Side-chain swaps in a minibinder against a Prevotella anti-anti-sigma factor

The starting design was an 85-residue minibinder that laid two helices and an acidic, glycine-rich loop against an anti-anti-sigma factor from an unclassified Prevotella. Every structure and every effect on binding here came from computation, not from experiment.

Target: MENDFTIRLEGTTLYIYLGYELTSQNAPELQEALQQYRSQNITKMVFDATDLVYISSLGLRVVTYTYRKFGNSPKIEFVNCDKKIHEIFEITGFTNLINFVEDKARKEQSGVTDIKLQRKLNQLHQQQIDYFAANNDVVMYQMKLGQEDDD

Starting binder: MVRTTLYFKTKKNRNFLLKLVKLYKILFNDEDGDDDDDDGGGRMKITYKVGDDYIRVYFYSDDEDENKAIASFFTNAFEKYVSSQ

Structure prediction before any mutation:
């Protein structure tokens, strides 16, 4: 198993490098590692997503875990989040929970430079998006949340 | 424990809503038995009921404001889905 994440505490800010993938296999390990910081005064969590090209549902749970279980309700920041990963946060409802920032200097140090690896990771991204799209056959709808629906 | 309820009167969006509920259970449900050492947060459980032309989604916890916030994330996801179709 390749465990790419790292965690560093600086002041009251926790810096988390996410590596290339946050999978069903390594996301629980990251969540457990983060749990060890719950007793400390953490006011901000910075997820370095510069190299991140895949996130699973258990990866998303890492974010909801920090929202629910850290007593100080730290601010959550994602750095250099890829457009396809950002879309996953949008379609799952969490873009207001997360502050997305760009860091151009950090992006120039990205490890994702192999065209072959990039093609593979793009394919994995598309499979994840297609899963949501394919399982929700599209018929245009009016949503009802206290409004008339057009069933 | 308190409950927040979302009500969706729709046949068309049923499949998406059920998949979204399944995802939110993975993201937010605590296990029965409550043996987690999460001393900070309260226990959370998401359930649902399906009728002929509706789905109700229930958010249970000890914190009504948390229920409403998570329900709002759910609503945001549904509104994004609808607007992108």
């Amino acid at each position: 198993m390749e465990n790419d994440f790292t965690i560093r505490l600086e002041g009251t800010t926790l810096y988390i490098y996410l590596g290339y993938e946050l999978t069903s296999q390594n996301a629980p390990e990251l969540q457990e590692a983060l749990q060890q910081y719950r007793s400390q005064n953490i006011t901000k969590m910075v997820f370095d997503a510069t190299d991140l090209v895949y996130i699973s549902s258990l990866g998303l749970r890492v974010v909801t875990y920090t929202y629910r279980k850290f007593g100080n309700s730290p601010k959550i920041e994602f750095v250099n989040c890829d457009k396809k990963i950002h879309e996953i946060f949008e379609i799952t409802g969490f873009t207001n929970l997360i502050n997305f920032v760009e860091d151009k200097a950090r992006k120039e140090q990205s490890g994702v430079t192999d065209i072959k690896l990039q093609r593979k990771l793009n394919q994995l991204h598309q499979q994840q998006i297609d899963y949501f799209a394919a399982n929700n056959d599209v018929v245009m709808y009016q949503m009802k949340l206290g409004q008339e629906d057009d069933d | 424990m308190v409950r927040t309820t979302l009500y969706f009167k729709t046949k068309k969006n049923r499949n998406f809503l059920l998949k979204l509920v399944k995802l939110y259970k993975i993201l937010f449900n605590d296990e029965d038995g409550d043996d987690d050492d999460d001393d900070g947060g309260g226990r959370m459980k998401i359930t649902y009921k399906v009728g002929d032309d509706y789905i109700r989604v229930y958010f249970y916890s000890d914190d009504e404001d948390e229920n409403k916030a998570i329900a709002s994330f759910f609503t945001n996801a549904f509104e994004k889905y609808v607007s992108s179709q």

Residues belong to the binder unless marked as the target's. On helix 1, L23, Y24, L27 and F28 covered target L60, T64, T92 and F94. On helix 2, F73 lay against target Y67, F94 and L97, and E66 paired with target R68. Loop residue D30 formed salt bridges with target R68 and K69. Each round modified the best design so far, the working design.

Round 1 tried A69F with A77R, both on helix 2. Relative to the starting design, predicted affinity fell sharply. F69 made fuller contact with target Y67, while position 77 traded packing on target T92 for a hydrogen bond to the target I91 backbone. The binder shifted, separating Y24 from target F94, so the added bulk may have been hard to accommodate.

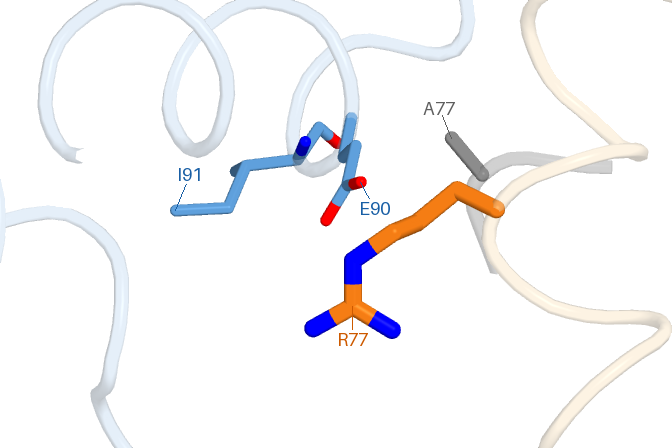
A77R near target E90 and I91, with the old side chain gray, the new one orange and target residues blue. Only one of the repeated predictions is pictured each time, with dashes for its possible hydrogen bonds; the description keeps to bonds found in a majority of the models.

Versus the working design, the round 2 variant, K19A with G40D, was predicted to be the weaker binder. Position 19 on helix 1 moved from target N135 to target V139, and Y81 left target N136 as the pose changed. Loop position 40 only grazed the target either way, and neither swap could be singled out.

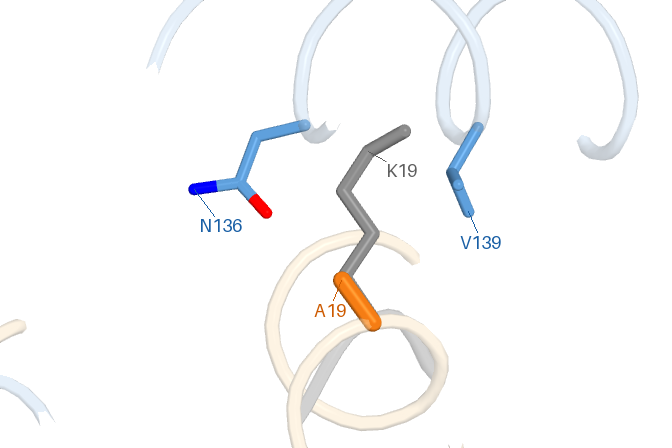
K19A with target N136 and V139.

With D39G and F73M present in round 3, the binder's modelled hold tightened. M73 on helix 2 kept the contacts with target F94 and L97 but gave up target Y67, while loop position 39 stayed peripheral. The binder resettled, bringing F16 onto target I91 and M143 and K19 onto target V139. A flexible methionine, a freer loop or both may have allowed this. Both swaps were carried forward.

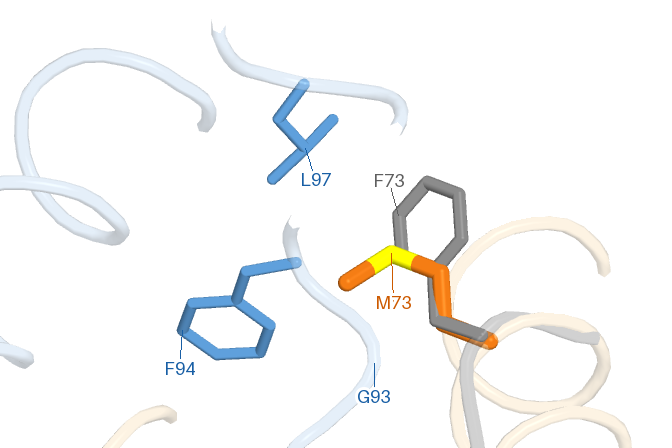
F73M with target G93, F94 and L97.

Carrying F28L and D30N in round 4, the binder formed a far weaker predicted interaction than the working design. At the end of helix 1, F28 had spanned target T64, R68 and F94, but leucine reached only the last. Neutral N30 lost the salt bridges to target R68 and K69. Lost packing and lost charge pairing could both have contributed.

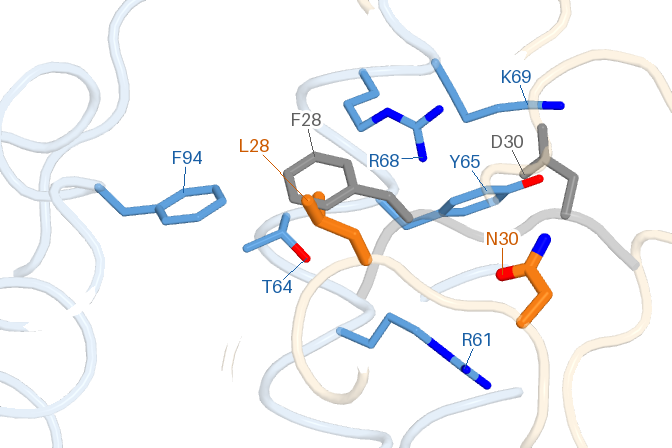
F28L and D30N with target T64, Y65, R68, K69 and F94.

Round 5 paired L20M on helix 1 with R43H in the loop, and computed affinity dropped. Methionine rested on target M143 as leucine had, and histidine, like arginine, merely brushed target R68. The contacts did not explain the decline.

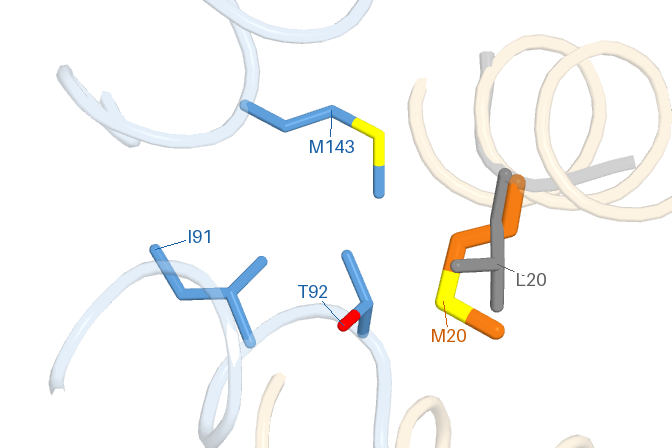
L20M with target I91, T92 and M143.

Against the working design, round 6's D35E and Y81K variant was predicted to bind much more weakly. Y81 on helix 2 had leaned on target Q147, whereas lysine found no lasting partner, and the shifted pose took F16 off target I91 and M143. Loop position 35 had no stable contact before or after, making the lost ring the likelier cause.

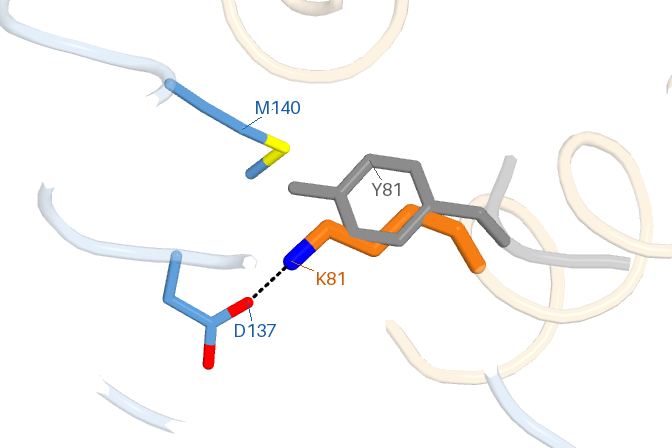
Y81K with target D137 and M140.

Once Y24G and G40S were in place in round 7, the predicted hold loosened drastically. Y24 had hydrogen-bonded to the target T92 backbone and packed against target F94, and G40 had bonded backbone to backbone with target K69. The variant could not be placed reliably, so its contacts were unknown. Removing an aromatic anchor and restricting the loop were both plausible causes.

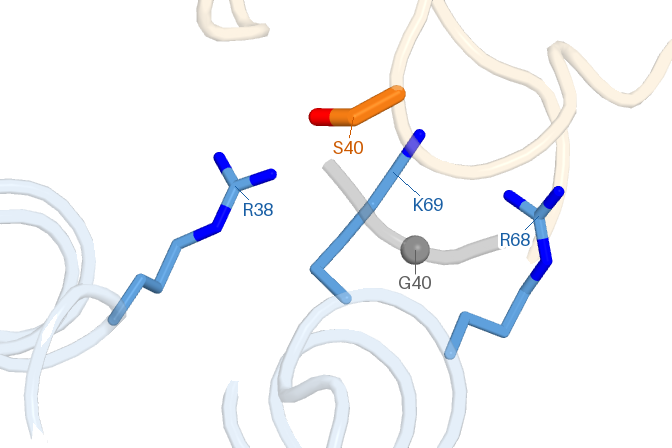
G40S laid onto the earlier pose, with target R38, R68 and K69.

With G42Q and M73V in round 8, the binder's computed interaction was far weaker than the working design's. Loop position 42 kept its backbone hydrogen bonds to target R68 and K69. V73 touched target G93 and F94 but no longer target L97. Valine may have been too short for a site that phenylalanine and methionine both reached, and it is also less comfortable in a helix.

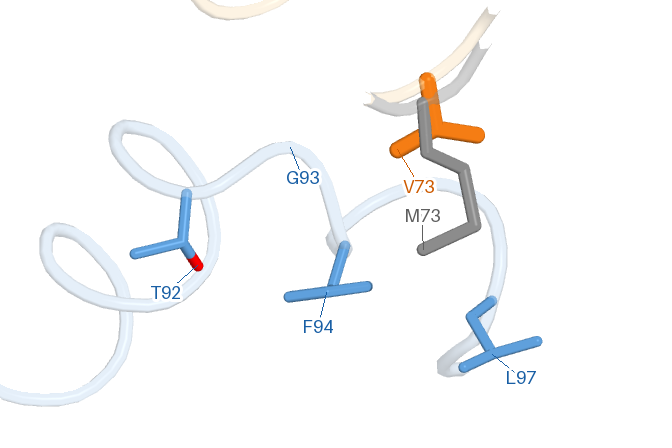
M73V with target T92, G93, F94 and L97.

Round 9 combined K19A and L27V on helix 1, and predicted affinity rose. Alanine gave up lysine's hydrogen bond to target Q142 and most of its packing, while V27 still met target L60, R61, T64 and F94. L20 gained target T92, and L23 gained target S57 and L60, so smaller side chains may have let the helix sit closer. Both swaps joined the working design, although round 2 suggested that K19A was no guaranteed gain.

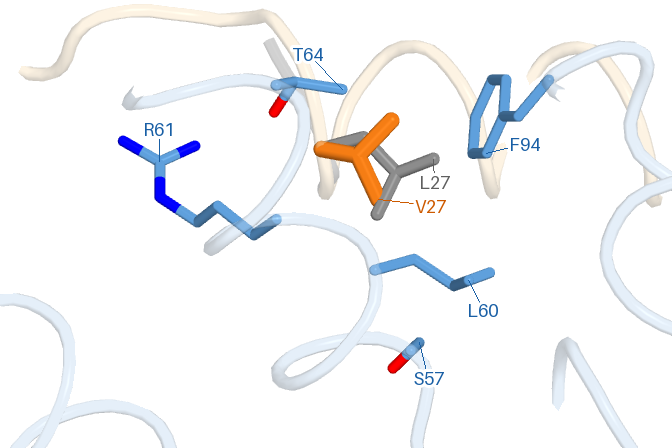
L27V with target S57, L60, R61, T64 and F94.

Versus this new working design, the L23H and D35R variant of round 10 was the weaker binder in the prediction. L23 had nestled among target S57, L60, T92, V139, M140 and M143. Histidine hydrogen-bonded to target S57 and reached target F94, but lost the aliphatic and methionine partners. R35 also put positive charge beside target R38, so either swap could have hurt.

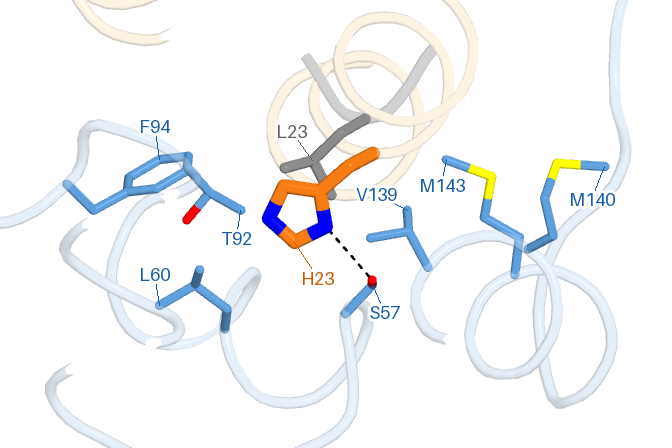
L23H with target S57, L60, T92, F94, V139, M140 and M143.

With V27L and G39D present in round 11, the modelled hold stayed about the same. Leucine met the same target residues as valine. D39 gained a salt bridge to target R38, while L20 lost target T92 and L23 lost target L60. Gains and losses may have cancelled, and the working design kept V27 and G39.

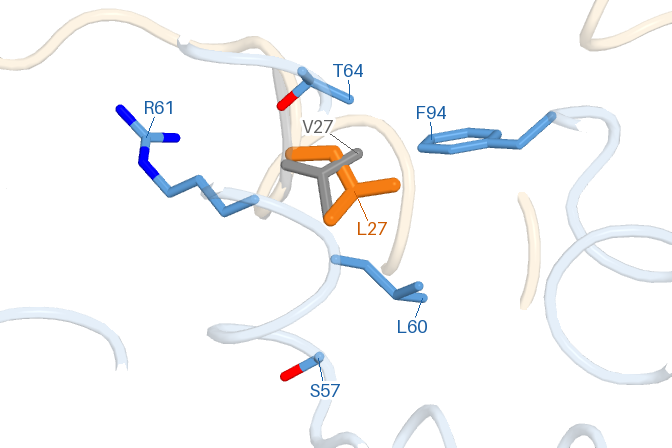
V27L with target S57, L60, R61, T64 and F94.

Carrying Y24T and G39N in round 12, the binder made a much weaker predicted interaction, with no trustworthy placement on the target. G39 had only skimmed the surface, whereas Y24 had engaged target T92 and F94. Threonine has a hydroxyl but lacks tyrosine's ring and reach. Together with round 7, this pointed to Y24 as an anchor, though neither round changed it alone.

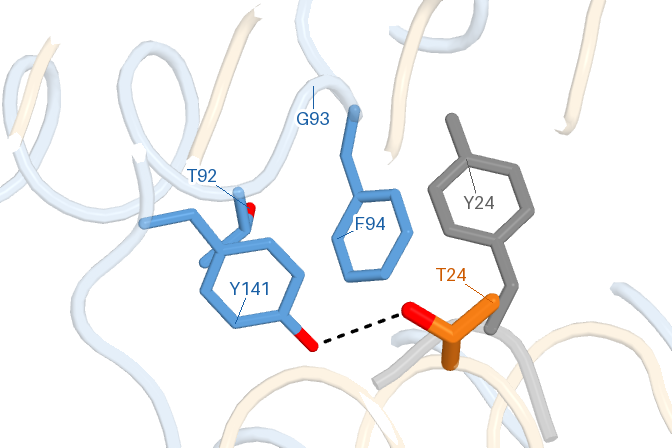
Y24T with target T92, G93, F94 and Y141.

Round 13 introduced D37N and Y81G, which lowered computed affinity. Loop position 37 remained at the fringe near target R38. Y81 had been packing against target G146 and hydrogen-bonding to its backbone, and glycine replaced neither contact, which plausibly explained the loss.

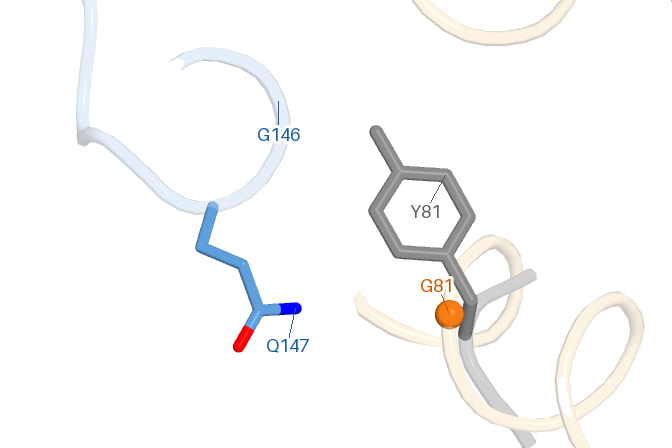
Y81G with target G146 and Q147.

Compared with the working design, round 14's D36V and Y81E variant was expected to be a far weaker binder. Neither new residue held a lasting contact. The hydrogen bond to target G146 disappeared, and the binder moved, pulling L20 off target T92 and M143. As in round 6, losing the tyrosine may have unsettled helix 1 as well.

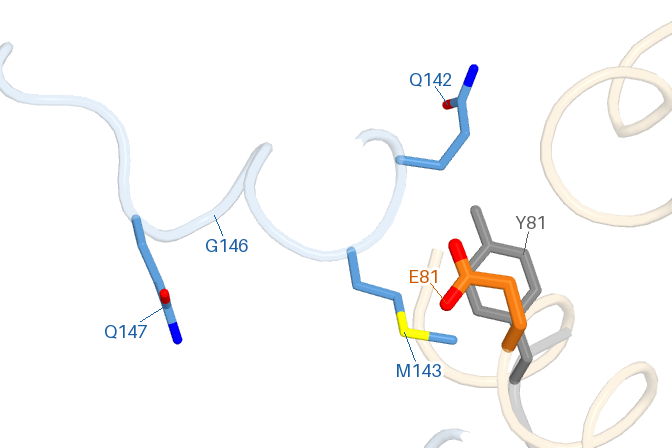
Y81E with target Q142, M143, G146 and Q147.

When I26F and Q85D were added in round 15, the predicted hold loosened. I26 on helix 1 had touched target V139 and made a backbone hydrogen bond to target R61, but phenylalanine lay against target S57 and L58 instead. The terminal D85 found no partner, and Y81 stopped packing against target G146. The ring's new contacts apparently did not offset these losses.

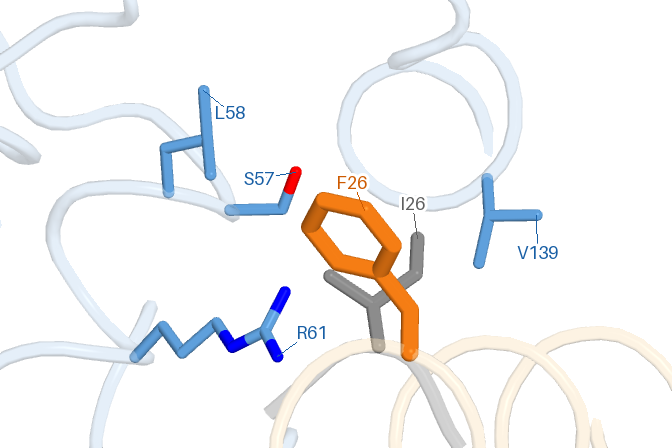
I26F with target S57, L58, R61 and V139.

Bearing L20E and K80P in round 16, the binder had a far weaker computed interaction, and its position on the target was uncertain. L20 had sat against target T92 and M143, while K80 had only lightly touched target E90. Glutamate probably put charge into a packed site, and proline, which lacks a backbone NH, may have disrupted helix 2.

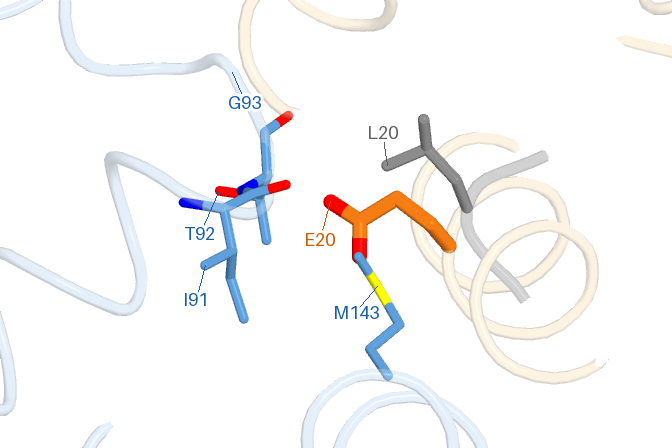
L20E laid onto the earlier pose, with target I91, T92, G93 and M143.

Round 17 tested L20N with L23P, and predicted affinity fell steeply. No dependable bound arrangement emerged. Both leucines had packed against target T92 and M143, so a polar amide and a mid-helix proline likely spoiled the hydrophobic face of helix 1 and perhaps its shape.

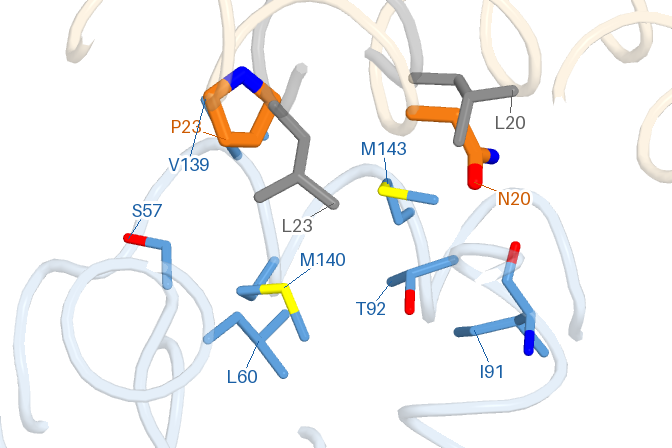
L20N and L23P laid onto the earlier pose, with target L60, T92, V139, M140 and M143.

The best design overall came from round 9. It carried K19A, L27V, D39G and F73M, and it was predicted to bind far better than the start, with a confidently modelled interface.

Final binder: MVRTTLYFKTKKNRNFLLALVKLYKIVFNDEDGDDDDDGGGGRMKITYKVGDDYIRVYFYSDDEDENKAIASMFTNAFEKYVSSQ

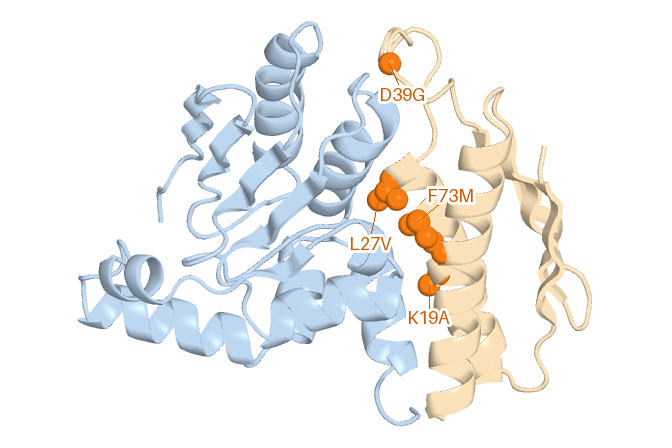
The whole final complex, with the target pale blue, the binder pale orange and side chains that differ from the start as orange spheres.

For this target, the predictions favored a hydrophobic face on helix 1 covering target L60, T92, F94, V139 and M143. That meant leucines at 20 and 23, isoleucine at 26, valine or leucine at 27, phenylalanine at 28, and a tyrosine at 24 that could both pack and hydrogen-bond. Alanine sufficed at 19. On helix 2, they favored a hydrophobic side chain at 73 long enough to reach target L97, and tyrosine at 81 beside target G146.

Around that core, the favored design matched charges, with D30 against target R68 and K69, E66 against target R68, and K12 against target D150, though positions 12 and 66 were never varied. Because swaps always came in pairs, each single-position preference remained an inference. The predictions argued against enlarging 69 and 77 together, removing the rings at 24, 28 or 81, putting polar residues at 20 or 23, placing positive charge beside target R38, and introducing proline into either helix.